# Reading a nanobody interface on CheW

An isoleucine sits on a strand of the target, a nonpolar side chain in a site rich in arginines. The target is the chemotaxis protein CheW from Brockia lithotrophica, and the binder is a 121-residue nanobody that reaches this site with its three binding loops, CDR1, CDR2 and CDR3. Plausible as they may be, the structures and binding effects here are computed predictions, not measurements.

Target sequence: MELLRTEGKEGRERESKFVFFRLGSEMYGVDVRYVRSIERLGAVTRVPHSPPYVRGVMNLRGSVIPLVDLRLRLGLPAGETSERTRVLIVNLGDKEIGYIVDEANDVRDLTEASVEPTPEVAKTERARYLAGVARIGEELVLLLDLTRILNEEETQELEEMR

Starting nanobody: QVQLVESGGGLVQPGGSLRLSCAASGIIFFFSDAGWYRQAPGKQRELVARSFPVGSPDYADSVKGRFTISRDNDKSTVYLQMNSLKPEDTAVYYCNIQSLLSGDLSGDESWGQGTQVTVSS

Co-folded model of the target and the binder:
């Protein structure tokens, strides 16, 4: 459960901050340490011959950011964009990637006690990207491990689109 | 509840400097756009400077090179350093914070009460 540790403090209850977002009817969370910013979806320039989960690139105040359709990457049905659509700008090393999500809902601390291993019945293709699940009231939140969403080759391919 | 506490305004001579501060509470400052607007008597409120979590700030043409916006995420505070002040900079300056979270669009924007800046000889 590496993504759930509060760094640097011995003797305190371990907490990690997560950005909560929605894909369709399901709530997801990612470790905030990887999220550089949350942005509105701007104009998208398509990139020929890109993988199906690549929406294209977006100009963010002079920076060209490759955009991944996170629904398609996780094997979910395609969705429509709306006024609530957001792009999670993610830093993985020296590389910036934008993940398109349906809403960015909240940022919350999670303790180790609130996180459970991914249930056996939920182990599908999507499960390879999960770090665990958490319960927030009556709602189940699927915790994604951003380091697993794209492998090194896929990440390099996106970098070449910049 | 979102609260914005502005400070740093006042009376200053032409060519002088002031530093405005706006401390925010009740909001996730790190994922917010933060900025300063101003309104002179008889004029509409206009953007002065806007800081984004990532990327270069945006400035009105009339203040470029003289004003610098900065932020301190640990203190949830946005600053406006105003140098080489001119009489036309005289206005009430308002802090504005806009959340980039999209769960409730209607509650995403907050304004300060305003702080007066007066530049006169």
């Amino acid at each position: 459960m590496e993504l759930l540790r509060t760094e640097g403090k011995e003797g305190r209850e371990r907490e990690s901050k997560f950005v909560f977002f929605r894909l369709g009817s399901e709530m997801y969370g990612v470790d905030v340490r990887y999220v550089r910013s949350i942005e509105r979806l701007g104009a998208v320039t398509r990139v020929p011959h890109s993988p199906p989960y690549v929406r294209g690139v977006m100009n963010l105040r002079g920076s060209v950011i490759p955009l991944v359709d996170l629904r398609l990457r996780l094997g979910l049905p395609a969705g429509e964009t709306s006024e609530r659509t957001r792009v999670l700008i993610v830093n993985l090393g020296d590389k910036e990637i934008g993940y398109i999500v349906d809403e960015a809902n909240d940022v919350r601390d999670l303790t180790e006690a609130s996180v459970e291993p991914t249930p056996e019945v939920a182990k599908t293709e999507r499960a390879r990207y999960l770090a665990g699940v958490a319960r927030i009231g009556e709602e189940l939140v699927l915790l994604l491990d951003l380091t697993r969403i794209l492998n090194e080759e896929e990440t390099q391919e996106l970098e070449e689109m910049r | 509840q979102v609260q914005l506490v502005e400070s740093g305004g006042g009376l200053v001579q032409p060519g002088g400097s002031l530093r405005l501060s706006c401390a925010a509470s009740g909001i996730i400052f790190f994922f917010s756009d933060a900025g300063w607007y101003r309104q002179a008597p008889g004029k509409q409120r206009e953007l002065v400077a806007r800081s984004f979590p990532v990327g270069s700030p945006d400035y009105a043409d009339s203040v470029k090179g003289r004003f610098t916006i900065s932020r301190d995420n640990d203190k949830s505070t946005v600053y406006l350093q105003m140098n080489s002040l001119k009489p036309e900079d005289t206005a009430v300056y308002y802090c504005n914070i806009q959340s980039l979270l999209s769960g409730d669009l209607s509650g995403d924007e907050s304004w300060g009460q305003g702080t007066q800046v007066t530049v006169s000889s």

Numbering is sequential along each chain and follows no antibody scheme, and the isoleucine is target I38. Mutations are always in the binder. Each candidate is made from, and compared with, the incumbent, the best design so far.

## The nonpolar patch and the neighbouring arginines

The first candidate carries F31->L. In CDR1, F31 rests against a largely nonpolar patch formed by target V19, V32, V35, S37, I38 and V107. The predicted call is reduced binding. Leucine keeps only target S37 and I38. Elsewhere, binder F30 picks up target V32 and binder P53 meets target S37, while binder L105 leaves target R84. Leucine probably cannot cover the valines as the broad ring does.

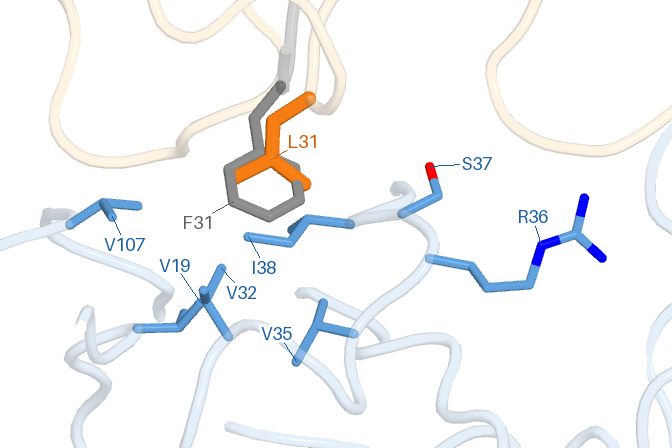
F31->L beside target V19, V32, V35, S37, I38 and V107, with the old side chain gray, the new one orange and target residues blue. The close-ups each come from a single predicted structure, whose polar contacts are dashed; some don't hold up in repeat predictions, and the text doesn't count them.

Next come F52->P in CDR2 and S102->N in CDR3. F52 leans on target R61, while S102 lies against target R84 and R86 and hydrogen-bonds to the backbones of R84 and A104. Once both are made, the binder is predicted to grip more loosely than the incumbent. Proline still touches target R61. Asparagine adds packing on target E103 and A104 but loses the bond to the R84 backbone, and binder G103 and L105 also let go of that arginine. Those losses or proline's backbone constraint could be responsible.

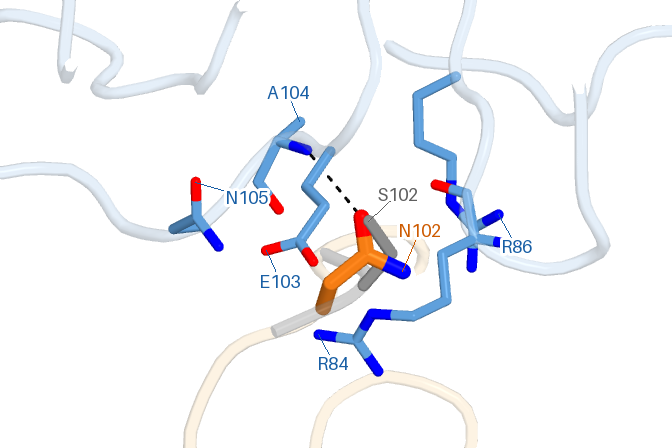
S102->N among target R84, R86, E103, A104 and N105.

Another candidate pairs I28->V, at a CDR1 residue touching target V107, with S102->Q, at the serine bonded to target R84 and A104. In the prediction, the pair makes the nanobody bind better. Valine only grazes target V107, while glutamine keeps the bonds to both backbones and reaches target E103. Binder L100 gains target E39 and binder L101 gains target I38 and N105, although binder G103 and L105 release target R84. A better-seated CDR3 is a plausible cause, but neither mutation is tested alone. Both carry forward in the new incumbent.

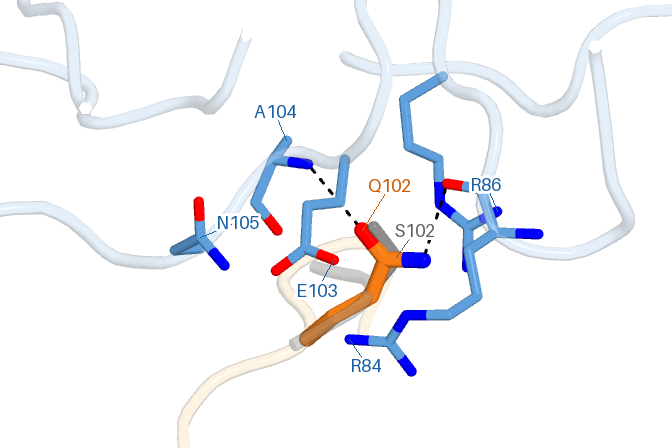
S102->Q among target R84, R86, E103, A104 and N105.

F31->Y and F52->S change the ring on the nonpolar patch and the ring on target R61. Once they are introduced, the nanobody becomes a far weaker binder in the model. No reliable pose emerges, so new contacts cannot be read. Burying tyrosine's hydroxyl among valines may be costly, and serine offers no flat face for an arginine to lie on.

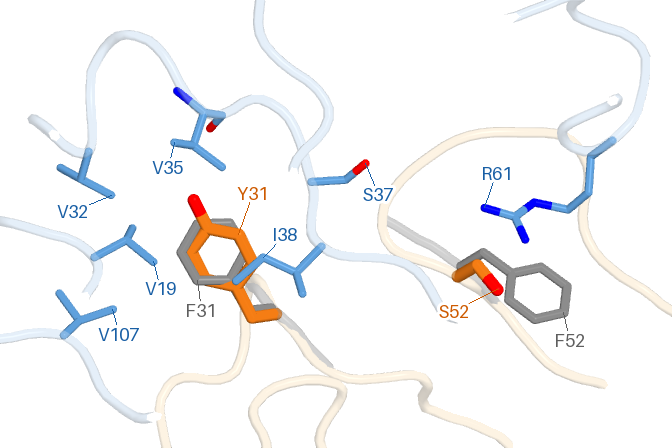
F31->Y and F52->S laid onto the earlier design's pose, with target V19, V32, V35, S37, I38, R61 and V107.

In CDR3, L100->Y comes with G103->N. L100 contacts target I38, E39 and R40 and bonds through its backbone to R86; G103 now shares a backbone hydrogen bond with target N105. Binding is expected to decrease relative to the incumbent. Tyrosine keeps leucine's partners, while asparagine trades the glycine's bond for one to target D106. The loop may need glycine's flexibility, or the ring may fit less comfortably.

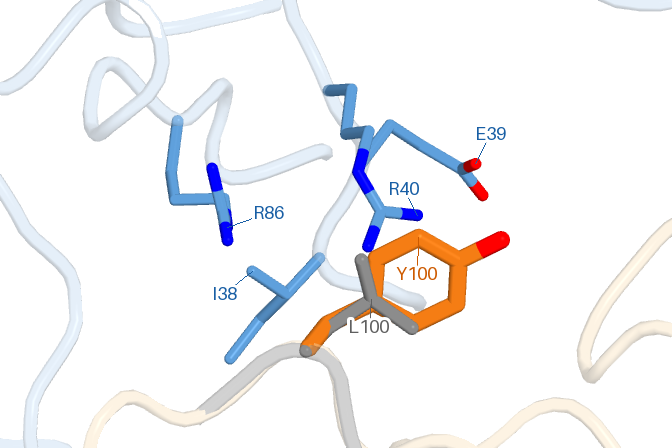
L100->Y beside target I38, E39, R40 and R86.

F31->Q and Q102->Y replace the ring on the target's valines and the glutamine bonded to target R84 and A104. Predicted binding with this pair worsens sharply, and the model cannot place the nanobody with confidence. A polar amide is probably a poor partner for the valines, though this candidate alone cannot divide the blame.

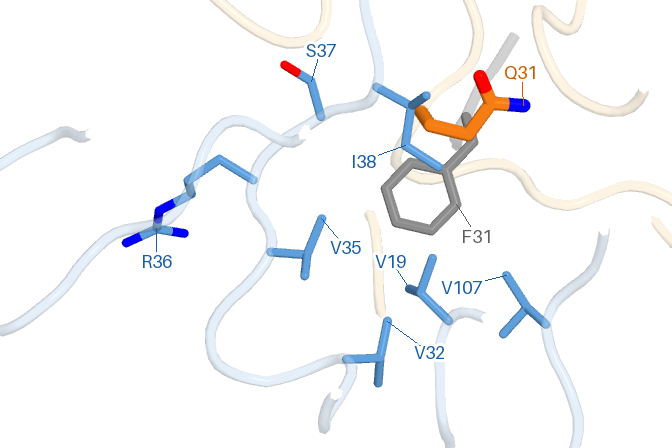
F31->Q with target V19, V32, V35, S37, I38 and V107.

## Around target R61 and R84

S56->G in CDR2 and L105->F in CDR3 alter residues that only brush target R61 and R84, respectively. The predicted call is essentially unchanged binding, and the incumbent stays. Glycine remains at the fringe of target R61, and phenylalanine finds no lasting contact. Both positions seem peripheral, and a larger hydrophobic group has little to offer without a surface to cover.

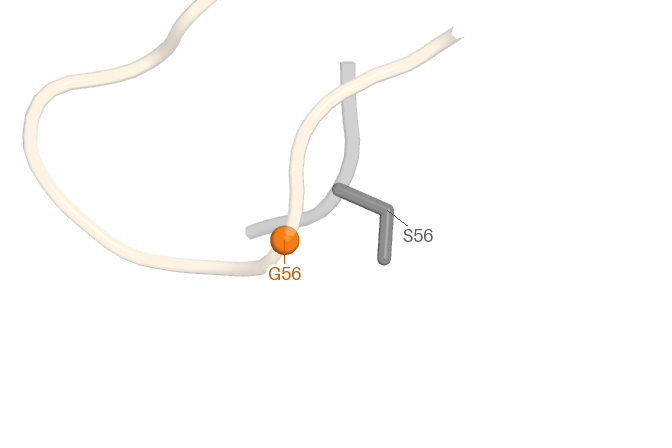
S56->G, with no target residue near enough to draw.

The next candidate combines V54->E with Q98->K. In CDR2, V54 sits against target R36 and S37 and bonds through its backbone to R61; in CDR3, Q98 hardly reaches target R40. With these made, the binder is expected to grip far more loosely than the incumbent. There is no dependable pose. Glutamate near arginines looks attractive, but stripping water from a charge in a packed position may cost more than it returns. Lysine might also be repelled by target R40.

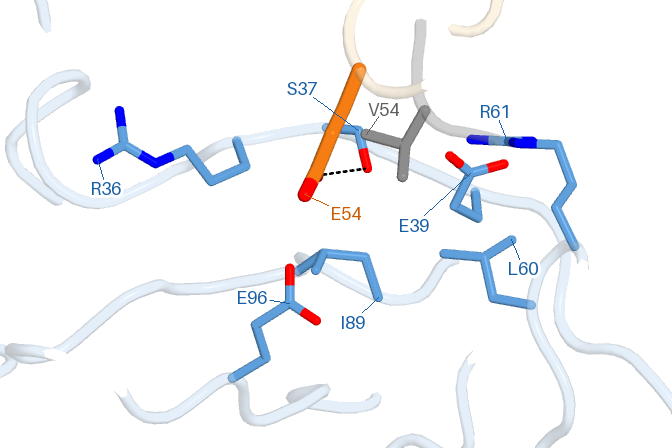
V54->E near target R36, S37, E39, L60 and R61.

Q102->Y now appears by itself, replacing the glutamine that lies along target R84, R86 and E103. The mutation makes the modelled nanobody bind worse. Tyrosine touches and hydrogen-bonds to target R84 and keeps the main-chain bond with A104. However, it loses target R86 and E103, along with glutamine's side-chain bonds to the target backbone, which likely help hold the loop. The penalty is smaller than when F31->Q accompanies it, suggesting that F31->Q does harm of its own.

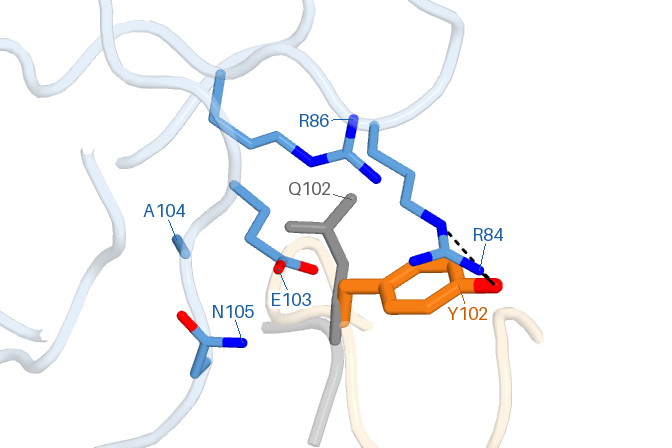
Q102->Y among target R84, R86, E103, A104 and N105.

F52->Y and G55->D both fall in CDR2, where F52 rests on target R61 and G55 skims it. Once they are introduced, the nanobody becomes a much weaker predicted binder. Its placement is too uncertain for contacts to explain why. Aspartate may disturb a turn that relies on glycine, but the added hydroxyl cannot be ruled out.

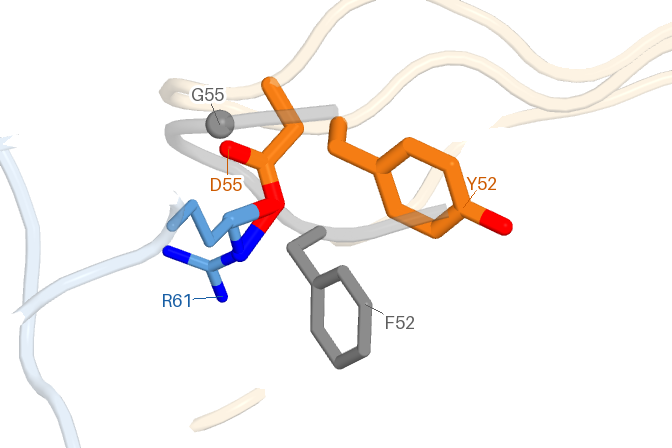
G55->D and F52->Y beside target R61.

## The strands bearing target I38 and A104

S56->T accompanies L101->W. S56 has only a glancing contact with target R61, whereas L101 in CDR3 nestles against target I38, A104, N105 and D106. Binding is expected to fall far below the incumbent's. Threonine has no stable partner. Tryptophan keeps leucine's neighbours and adds target V19 and V107, and binder F31 gains target R36. These gains do not explain the loss. Perhaps the bulky ring crowds the patch that binder F31 already occupies.

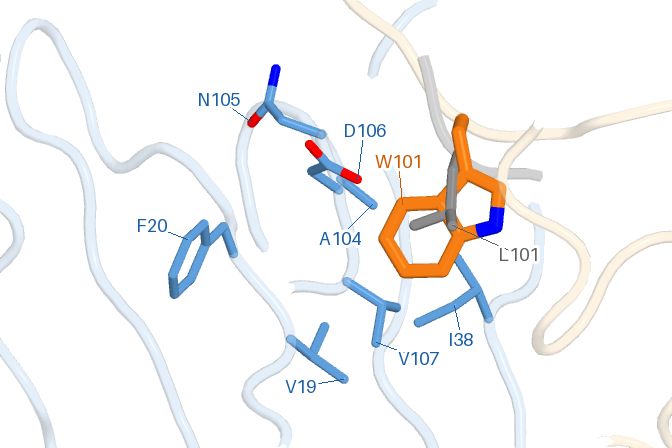
L101->W with target V19, I38, A104, N105, D106 and V107.

L101->A, alone, shortens the same leucine between target I38 and the A104 strand. Computed binding worsens greatly, with no trustworthy pose. Here the effect belongs to a single mutation, and the likely reason is that a methyl group leaves empty the space leucine fills.

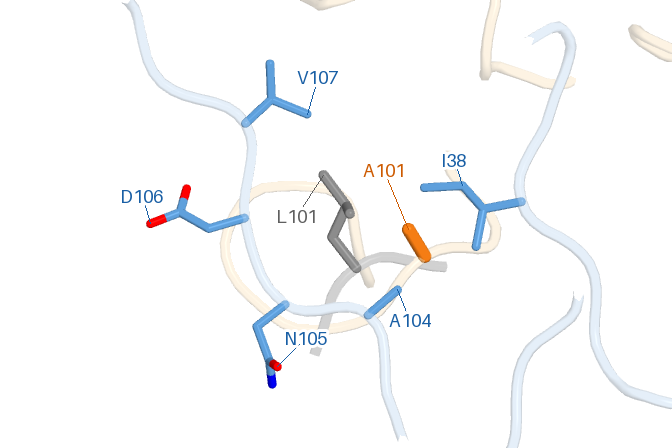
L101->A beside target I38, A104, N105, D106 and V107.

D33->P changes a CDR1 aspartate that is just within reach of target R40. The predicted call is reduced binding. The nanobody adopts a different pose, with proline lightly touching target R36 and S37. Proline removes a negative charge and restricts the backbone close to binder F31, and either could prompt the shift.

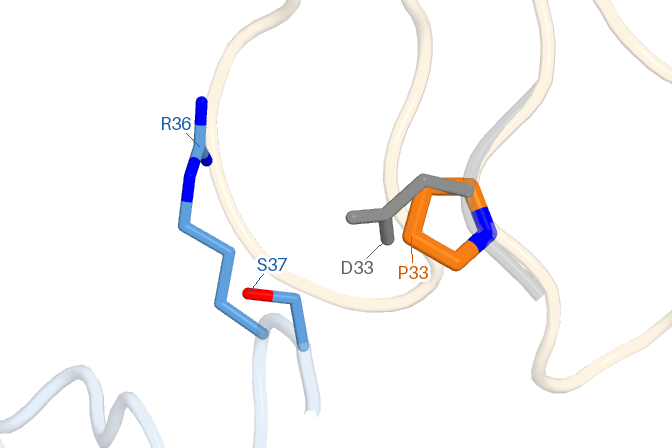
D33->P near target R36 and S37, with the old binder laid onto the new pose.

L101->T and Q102->S shorten adjacent CDR3 residues, the leucine against target I38 and the glutamine along target R84, R86 and E103. Once both are made, the predicted grip is far looser than the incumbent's, and no convincing pose is found. Together with the alanine result, this suggests that small side chains underfill position 101, although serine may contribute.

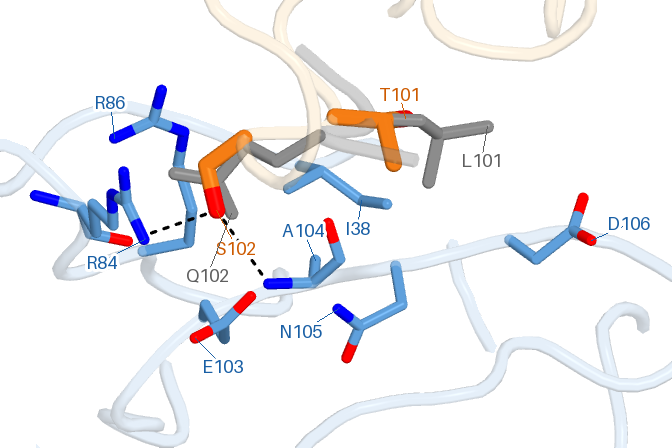
Q102->S and L101->T with target I38, R84, R86, E103, A104, N105 and D106.

P53->S replaces a CDR2 proline that grazes target S37. The mutation is predicted to make the nanobody bind better, and it carries forward in the new incumbent. Serine only brushes target S37 and E39, so its own contacts explain little. In this design, however, binder D33 forms a salt bridge with target R40. Releasing proline's constraint may let the loops settle more favourably.

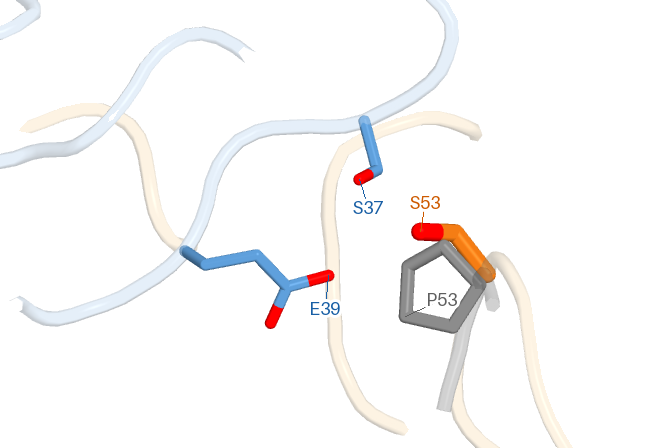
P53->S beside target S37 and E39.

L100->Q puts an amide in place of the leucine spanning target I38, E39 and R40. Once it is introduced, the nanobody becomes a weaker binder in the prediction. Glutamine retains target I38 and the backbone bond to R86, but loses E39 and R40, and binder D33 loses its salt bridge. Leucine probably covers the nonpolar stems of these charged side chains and may help position the arginine.

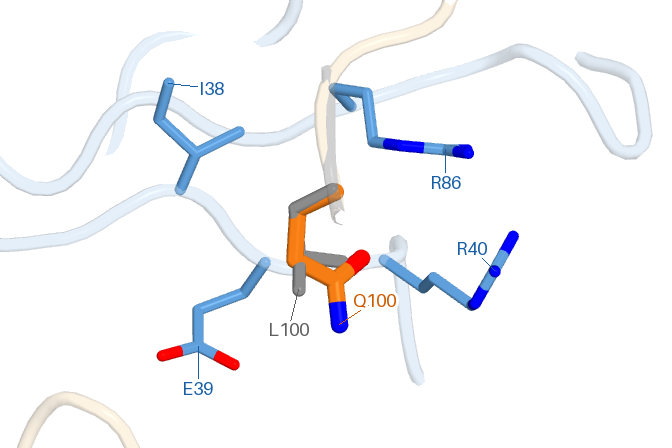
L100->Q beside target I38, E39, R40 and R86.

F31->I and Q102->S change the ring on the nonpolar patch and the glutamine against target R84, R86 and E103. Binding is expected to decrease steeply relative to the incumbent. Isoleucine reaches only target I38, while serine keeps the bonds to the target backbone but no longer lies against R86. Binder F30, V54 and L101 make new contacts, yet the salt bridge disappears, binder V54 leaves target S37 and binder L100 leaves target E39. As with leucine at 31, poor coverage of the valines is a likely cause, though serine's share is unknown.

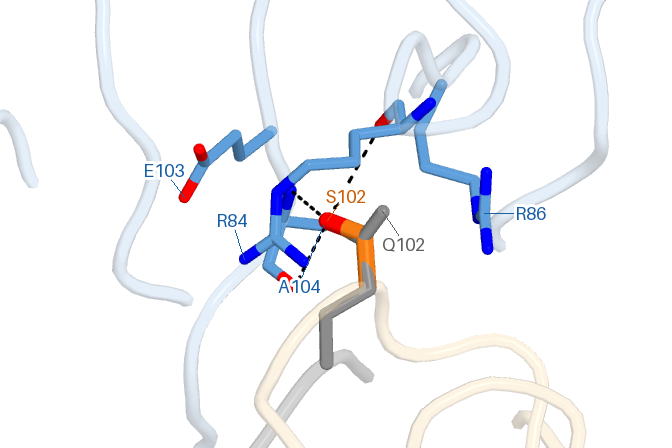
Q102->S among target R84, R86, E103 and A104.

## The whole interface

The best design carries I28->V, P53->S and S102->Q. It is predicted to bind far better than the starting nanobody, and its interface is modelled with confidence.

Final nanobody: QVQLVESGGGLVQPGGSLRLSCAASGIVFFFSDAGWYRQAPGKQRELVARSFSVGSPDYADSVKGRFTISRDNDKSTVYLQMNSLKPEDTAVYYCNIQSLLQGDLSGDESWGQGTQVTVSS

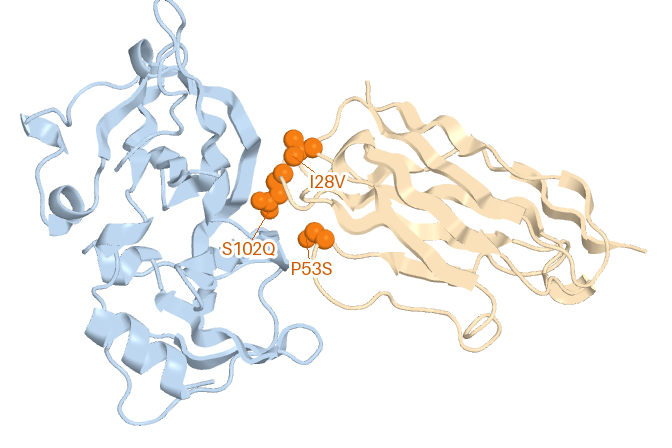
The whole final complex, with the target pale blue, the binder pale orange and side chains that differ from the start as orange spheres.

The predictions favor a binder that gathers well-fitted hydrophobic side chains around target I38. That means phenylalanine at binder 31 to span the valines, leucine at 100 to extend over target E39 and R40, and leucine at 101 to fill the space beside target A104. Binder V28 borders this core at target V107.

Around the core, they favor glutamine at binder 102, bonding to the backbones of target R84 and A104, although its gain is seen only together with V28. They also favor aspartate at binder 33 opposite target R40, and a CDR2 with F52 on target R61, V54 on target R36 and S37, and serine rather than proline between them.

The clearest things to avoid, judging by single mutations in the binder, are leucine at 31, proline at 33, glutamine at 100, alanine at 101 and tyrosine at 102. Paired mutations also caution, less directly, against other replacements for F31, tryptophan or threonine at 101, and acidic residues at 54 or 55, despite the target's nearby arginines.